# Mutations in a minibinder against ribonuclease HII

The starting design was a 66-residue minibinder modelled against ribonuclease HII from Pseudomonadota, with its first strand paired along a strand of the target. Every structure and outcome described here reflects a computed prediction, not a laboratory measurement.

Target sequence: MKNIYPGLFDDLPFSLDEIVCGVDEAGRGPLAGPVFAAAVILDPNQPIDGLRDSKKLSEAKRDLLAPQIRAKALAWAIAEASEEEIDRLNILQASMLAMRRAVEALSTVPTLALIDGNRCPVMPIRGMAIIGGDDKVDSISAASILAKTARDAALVHLHAQYPEYCFDQHKGYGTKLHLERLHLHGASPVHRRSFAPVRNVIDLFGAQEVVA

Starting design: MLRLLIYVPDDEALRRVIRFLRNLGPPGARITIQGPTRASAERVIRELREEFPSLEYHIIDDDDLR

Structure prediction before any mutation:
């Protein structure tokens, strides 16, 4: 009998023999930069305090937790889907691709992936979607932290390449500042051209180009 | 360029990463490695560079938590 707890059998999403990773993405909303995803297999012998409150975590607290997750997890991986892939696929499918890549890059093969949200990527292993999973499941919370901190760092690096857009401040989100810079300078190579605010600016810049 | 950040603790993990990169398909990736020590991560990168010389490689500096 492989997953027996009297009274809990129908409530458990998986058997106790599973090698379980938690998975989450970061960066579906921004106008620029890739979407990131992380997959994490936690070590029950090395617990990490504070994971259950991931929605309430400050940037500073996430920055403290990310190195601890990387040091204490049994396995972890972080992957992205590029701006070009977002434009070619769409943001939903690109986030699914990033999540699949993160799971497939894990150095230990999981038997079950617990995915934040209401939809699973297509993967060679079994997945289960957990609505609000980043607040309910420690491994999903850990994945959320790793994905978010890695994406924020990537946007800080993009700021060095394209300082005119202030990516270090808004991390690519469509803030007033970002939209002002986007209208002033046009779209950069790292902007998501299929997103409406970006496409509108591209159209405006193209309309100003006159061909005699 | 795709960003991948991966924990690689041993040779079995390295072989899995090599297989993953061969099947990934697209040219141009930036790979960041964490190992049990910085020296082990440097060794992993040397082996990956032999197989995939055109990729970019970096090391996570988390030595405060090792």
């Amino acid at each position: 009998m492989k997953n027996i707890y009297p009274g809990l059998f129908d409530d458990l999403p998986f058997s106790l023999d599973e090698i379980v990773c938690g998975v989450d993405e970061a960066g579906r909303g921004p106008l620029a930069g890739p979407v990131f995803a992380a997959a994490v297999i936690l070590d029950p012998n090395q617990p990490i305090d504070g994971l259950r409150d991931s929605k309430k975590l400050s940037e500073a607290k996430r920055d403290l937790l990310a190195p601890q997750i990387r040091a204490k997890a049994l396995a972890w991986a972080i992957a992205e889907a590029s701006e070009e892939e977002i434009d070619r696929l769409n943001i939903l499918q690109a986030s699914m691709l990033a999540m699949r890549r993160a799971v497939e890059a894990l150095s230990t093969v999981p038997t079950l992936a617990l995915i934040d949200g209401n939809r699973c990527p297509v993967m060679p292993i079994r997945g289960m979607a957990i609505i609000g999973g980043d607040d309910k499941v420690d491994s999903i919370s850990a994945a959320s932290i790793l994905a978010k901190t890695a994406r924020d760092a990537a946007l800080v690096h993009l700021h060095a390449q394209y300082p005119e857009y202030c990516f270090d401040q808004h991390k690519g989100y469509g803030t007033k500042l970002h939209l002002e810079r986007l209208h002033l300078h046009g779209a950069s190579p790292v902007h998501r051209r299929s997103f409406a605010p970006v496409r509108n600016v591209i159209d405006l810049f193209g309309a100003q180009e006159v061909v005699a | 360029m795709l960003r991948l950040l991966i924990y690689v603790p041993d040779d079995e993990a390295l072989r899995r990463v090599i297989r993953f990169l061969r099947n990934l398909g697209p040219p141009g990736a930036r790979i960041t490695i964490q190992g049990p020590t910085r020296a082990s991560a440097e060794r992993v990168i040397r082996e990956l560079r032999e197989e995939f010389p055109s990729l970019e490689y970096h090391i996570i500096d988390d030595d405060d938590l090792r």

Binder residues R3, L5 and Y7 made backbone hydrogen bonds with target E80, I78 and W76, respectively. The binder's first helix laid F20 against target E104 and A105, with A13 and R16 near target S107. Binder Q34, on the second strand, and I60 both rested on target W76, while D62 in the binder's tail formed a salt bridge with target R70.

Trial 1. With L5I, predicted binding went down sharply. In the binder's first strand, L5 had packed against target W76 and I78 and shared a backbone hydrogen bond with I78; the variant could not be placed on the target with confidence. Isoleucine is as hydrophobic as leucine but branches closer to the backbone, a shape that may fit poorly here.

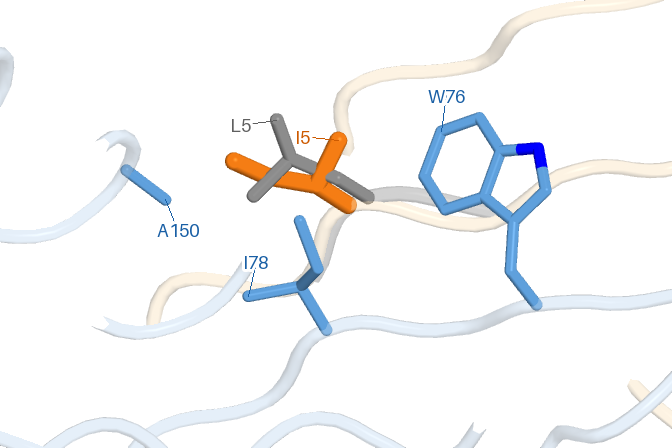
Binder L5I beside target W76, I78 and A150, with the old side chain in gray, the new one in orange and target residues in blue. The close-ups each come from a single predicted structure, whose polar contacts are dashed; the text counts only contacts that most of the models share.

Trial 2. Introduced into the current lead, still the starting design, F20M produced a large loss in modelled binding. The F20 ring had covered E104 and A105 on a target helix, and no reliable binding arrangement emerged with methionine. A narrow, flexible chain is probably a poor substitute for a broad, rigid ring on that surface.

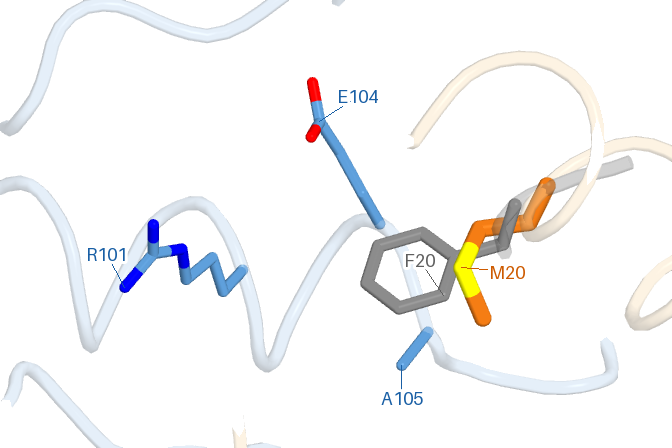
Binder F20M with target R101, E104 and A105.

Trial 3. L5I together with D62E likely disfavored complex formation. The mutations altered the binder's strand contact with target W76 and I78 and lengthened the acid that had paired with target R70. The decline was milder than with L5I alone, hinting that glutamate helped, but the complex was too uncertain to show how.

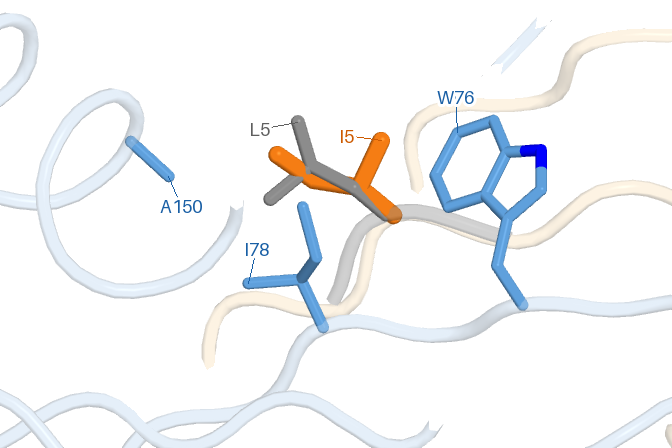
The L5I mutation of this pair, near target W76, I78 and A150.

Trial 4. L5I and D63A in the binder were expected to lower affinity greatly. Binder D63, in the tail, had no consistent partner on the target, and the double mutant had no dependable placement. Removing that charge evidently did not make up for replacing the leucine that lay on target W76 and I78.

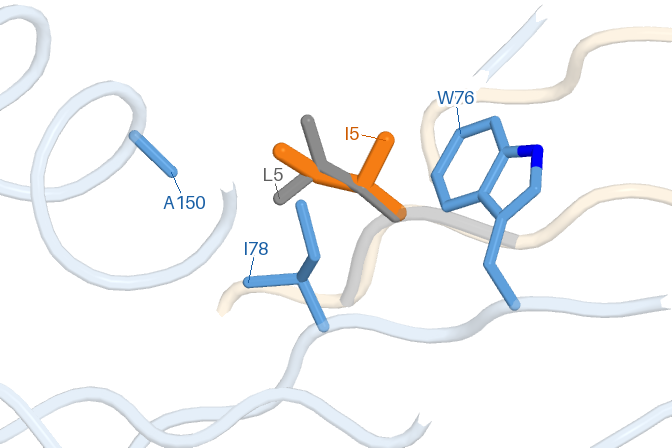
Target W76, I78 and A150 around the binder's L5I mutation.

Trial 5. In silico, the Q34E variant's affinity declined steeply relative to the current lead. Binder Q34 had rested on target W76 and hydrogen-bonded to the backbone of target R70. Glutamate has nearly the same shape, but it adds a charge and cannot donate a hydrogen bond to a backbone carbonyl. Either could account for the loss, though the variant's own contacts were unresolved.

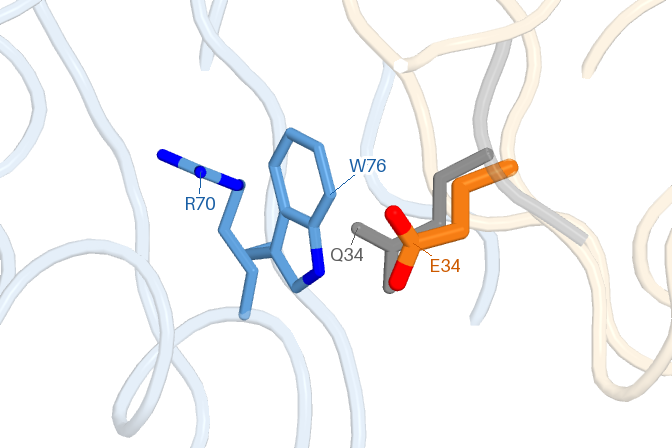
Binder Q34E beside target R70 and W76.

Trial 6. In the prediction, Q34M rendered the binder much less sticky toward the target. Methionine could in principle lie against target W76, but it lacks the amide that had reached the R70 backbone, and no convincing complex formed. Since this replacement was neutral, added charge alone seemed unlikely to explain the position's sensitivity.

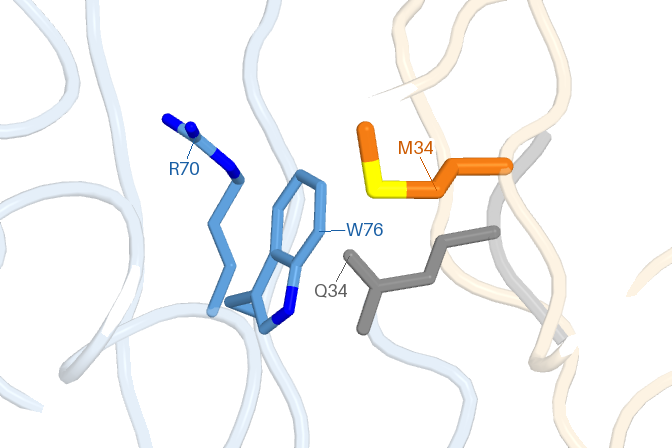
Binder Q34M beside target R70 and W76.

Trial 7. With I31V, computed binding went up greatly, and the variant became the current lead. Neither isoleucine nor valine at this second-strand position made a consistent target contact, so direct contacts do not explain the gain. The smaller side chain may have adjusted the binder's own packing. In the new lead, binder Q34 hydrogen-bonded to target W76, F20 also reached target R101, and D62 no longer held its salt bridge.

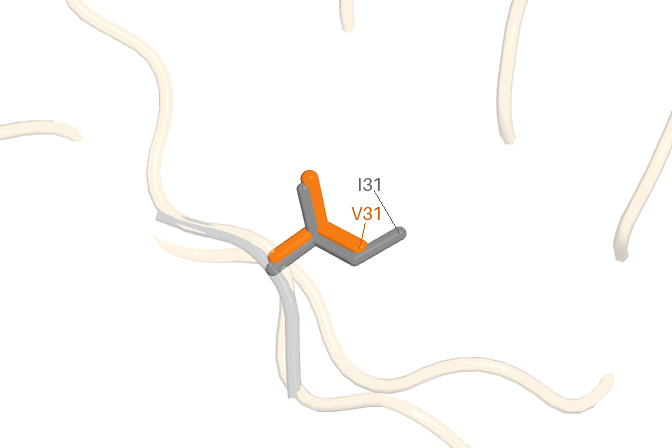
Binder I31V, with no target residue near enough to be drawn.

Trial 8. Made in the new lead, L65V produced a loss in predicted binding. L65, near the end of the binder's tail, had only grazed target D63, P67 and R70, whereas valine settled against P67. The shorter side chain thus made a more definite local contact in a design that fared worse, and the contacts offer no clear reason.

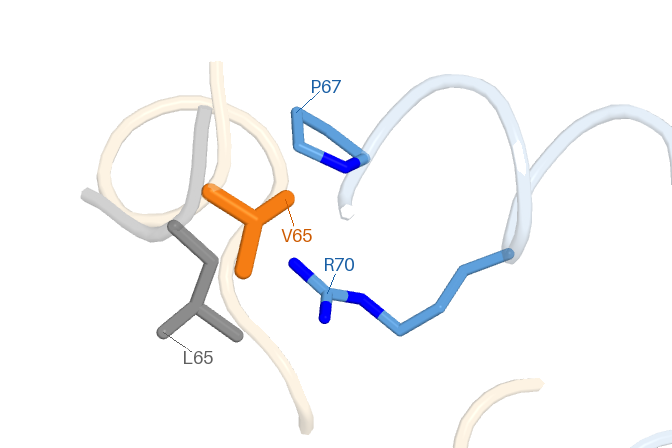
Binder L65V near target P67 and R70.

Trial 9. L2F combined with F20Y likely disfavored complex formation, and strongly. Binder position 2 stayed on target E80 but exchanged S82 for R101. Y20 remained against target E104 and A105 and hydrogen-bonded to the backbone of R101, a residue F20 had packed against. Binder I6 and D62 picked up contacts with target A77 and P67, respectively, but R3 lost its backbone pairing with target E80. The bulkier residues may have shifted the strand, though neither can be blamed individually.

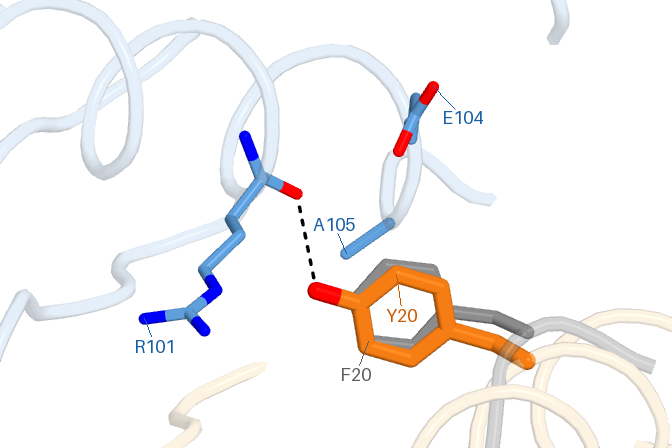
The F20Y mutation of this pair, with target R101, E104 and A105.

Trial 10. L5Q in the binder was expected to leave affinity roughly intact, and it was not carried forward. Glutamine preserved leucine's packing against target W76 and I78 and the backbone bond to I78. This suggested that shape matters more than hydrophobicity here, since glutamine, like leucine, has no branch next to the backbone; L5I, however, had been tried only before I31V. Binder R3 again lost its backbone pairing with target E80, so that loss need not be costly by itself.

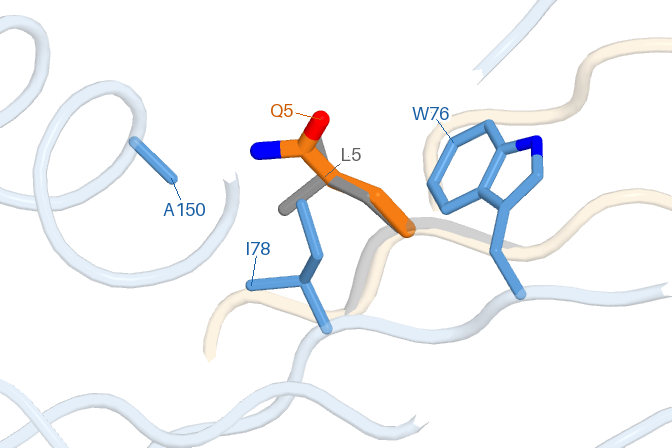
Binder L5Q with target W76, I78 and A150.

Trial 11. With L5E and F20Y together, computed affinity fell far below that of the current lead. Binder E5 retained the contacts with target W76 and I78. Y20 kept target E104 and A105 but lost R101, which binder L2 now touched. A charge beside nonpolar residues could be costly, as could the added hydroxyl on the ring. Both variants containing F20Y fared badly, but neither isolated it.

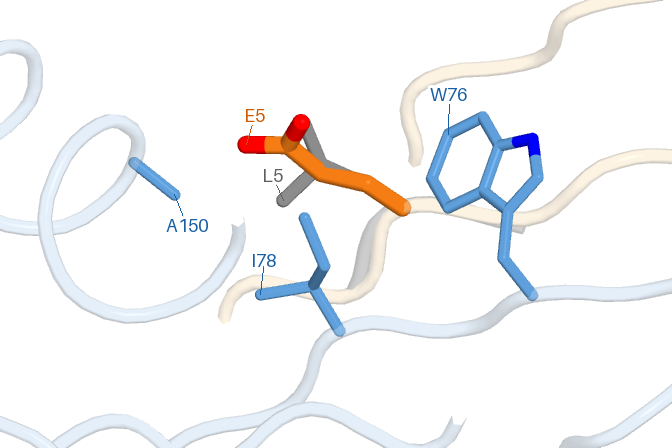
The L5E mutation of this pair, with target W76, I78 and A150.

Trial 12. As modelled, P9T made the binder far less sticky toward the target. P9, in the loop after the first strand, had merely brushed target S107, and threonine found no lasting contact. Meanwhile, binder Q34 switched its hydrogen bond from target W76 back to the R70 backbone. Proline's value may lie in stiffening the loop and so positioning the neighboring strands.

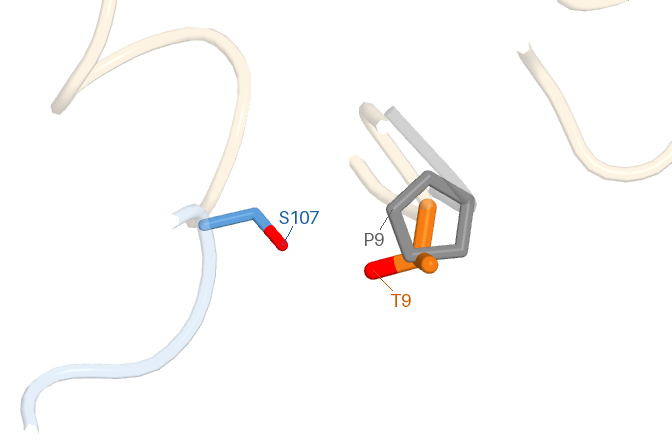
Binder P9T near target S107.

Trial 13. With D62E and D63A, predicted binding went up, and both joined I31V in the current lead. Neither binder aspartate had been steadily engaging the target. E62 now lay against target P67 and formed a salt bridge with R70, while A63 stayed out of contact. Glutamate's extra methylene plausibly gave the charge a better reach, although removing the neighboring acid may also have contributed.

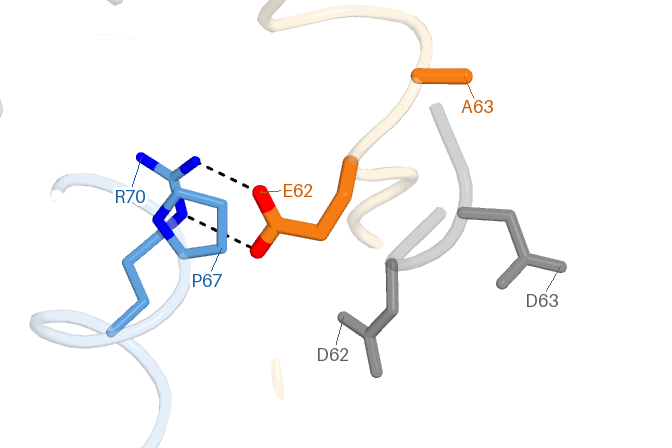
Binder D62E and D63A with target P67 and R70.

Trial 14. Introduced into this lead, L4V produced essentially no net change in modelled binding and was not kept. L4, in the binder's first strand, had packed against target A79; valine made only glancing contact with I78, A79 and A105. Valine suits a strand, and the extra bulk of leucine apparently added little here.

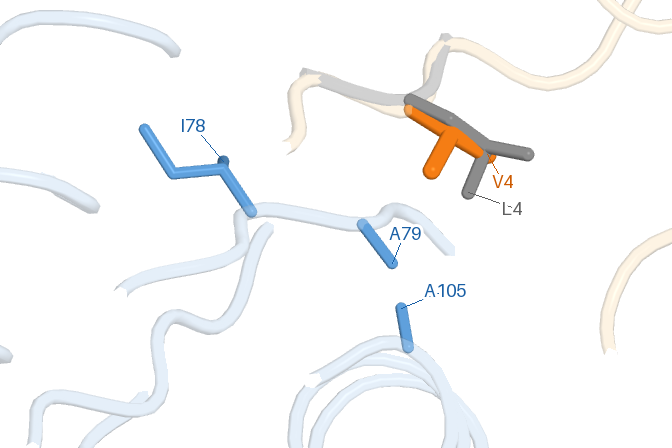
Binder L4V with target I78, A79 and A105.

Trial 15. R66K likely disfavored complex formation. The binder's last residue had lightly touched target D63, and lysine kept the positive charge but made no stable contact. Arginine's longer reach and broader charged group may suit that acid better, though so faint a contact is a weak explanation.

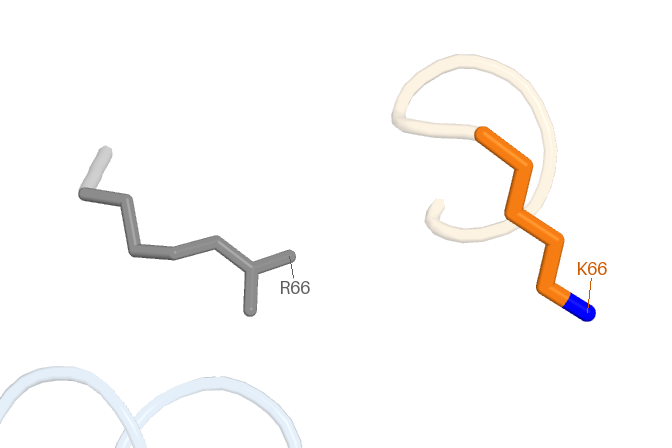
Binder R66K, with the old binder laid onto the new pose and no target residue close enough to draw.

Trial 16. M1H and F20V in the binder were expected to lower affinity substantially. Histidine at the N-terminus skimmed target E80 much as methionine had. V20 still met target E104 and A105 but no longer reached R101, while binder R3 gained a backbone hydrogen bond to target E80. Loss of the ring is the more plausible cause, in line with F20M, but the mutations were not separated.

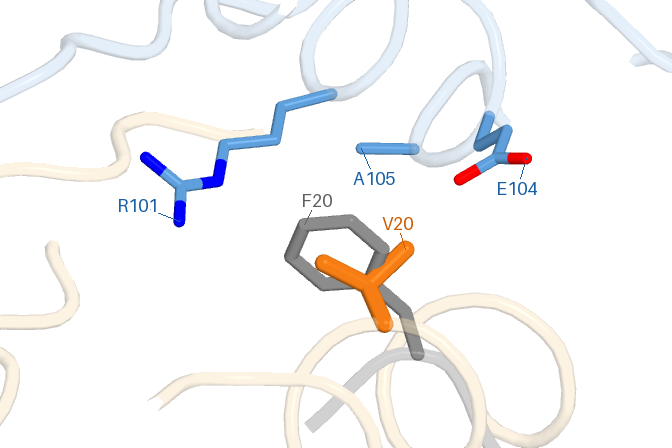
The F20V mutation of this pair, with target R101, E104 and A105.

Trial 17. In silico, the Q34I variant's affinity dropped far below the current lead's. Binder Q34 had been packing against target R70 and W76 and hydrogen-bonding to W76; with isoleucine, the binder had no trustworthy position on the target. Acidic, flexible nonpolar and branched nonpolar replacements had now all fared badly, pointing to a need for glutamine's neutral, hydrogen-bonding amide.

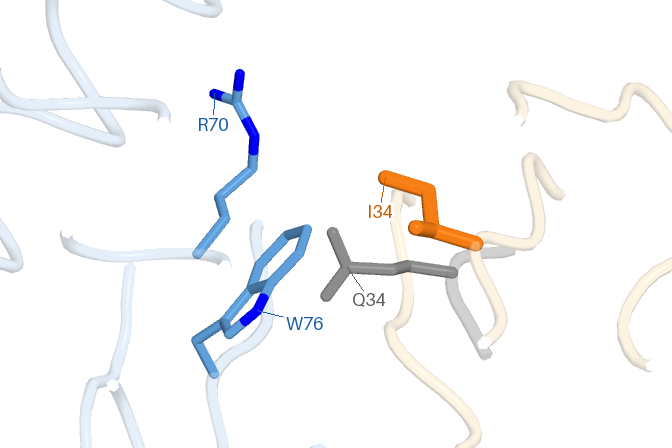
Binder Q34I beside target R70 and W76.

Trial 18. Y7L was predicted to leave the binder much less sticky toward the target. Y7, in the first strand, had both paired with the backbone of target W76 and packed against that residue, and the leucine variant could not be placed reliably. Leucine can make the same backbone bond, so the loss presumably came from removing tyrosine's ring or hydroxyl.

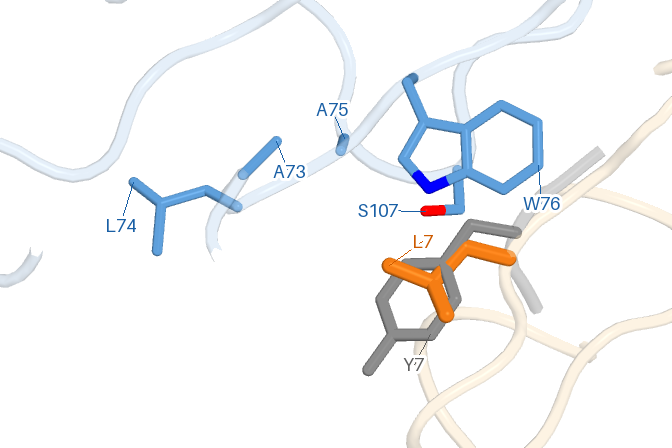
Binder Y7L with target A73, L74, A75, W76 and S107.

The best design overall came from trial 13 and carried I31V, D62E and D63A. It was predicted to bind far better than the starting design, and its interface was modelled with confidence.

Final design: MLRLLIYVPDDEALRRVIRFLRNLGPPGARVTIQGPTRASAERVIRELREEFPSLEYHIIDEADLR

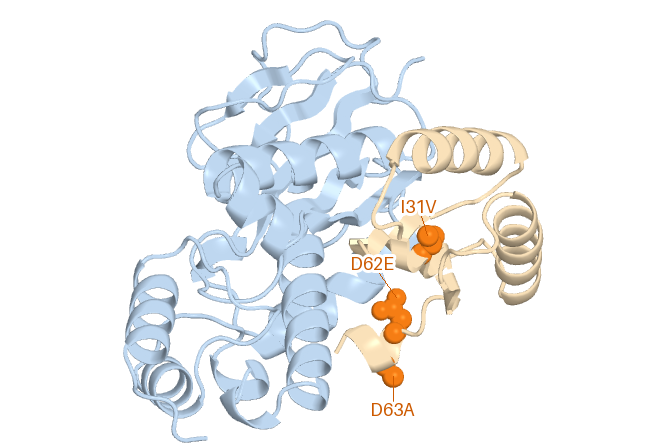
The final complex, with the target in pale blue, the binder in pale orange and side chains that differ from the start as orange spheres.

Against this target, the predictions favor a binder strand whose positions 3, 5 and 7 pair with target E80, I78 and W76. Around W76, they favor tyrosine at binder position 7 and the neutral amide of glutamine at 34. Position 5 accepts leucine or glutamine, and position 4 leucine or valine. Phenylalanine at binder position 20 best covers target R101, E104 and A105. In the tail, the preferred arrangement is glutamate at 62, reaching target R70, together with alanine at 63. Residues with little or no target contact also matter, with V31, P9, L65 and R66 each preferred to the alternative tried.

The predictions argue against isoleucine at binder position 5, replacing Q34, trading the rings at 7 or 20 for aliphatic side chains, and swapping the loop proline for threonine. They also give no support to F20Y, L2F, L5E or M1H, although those were seen only in combinations.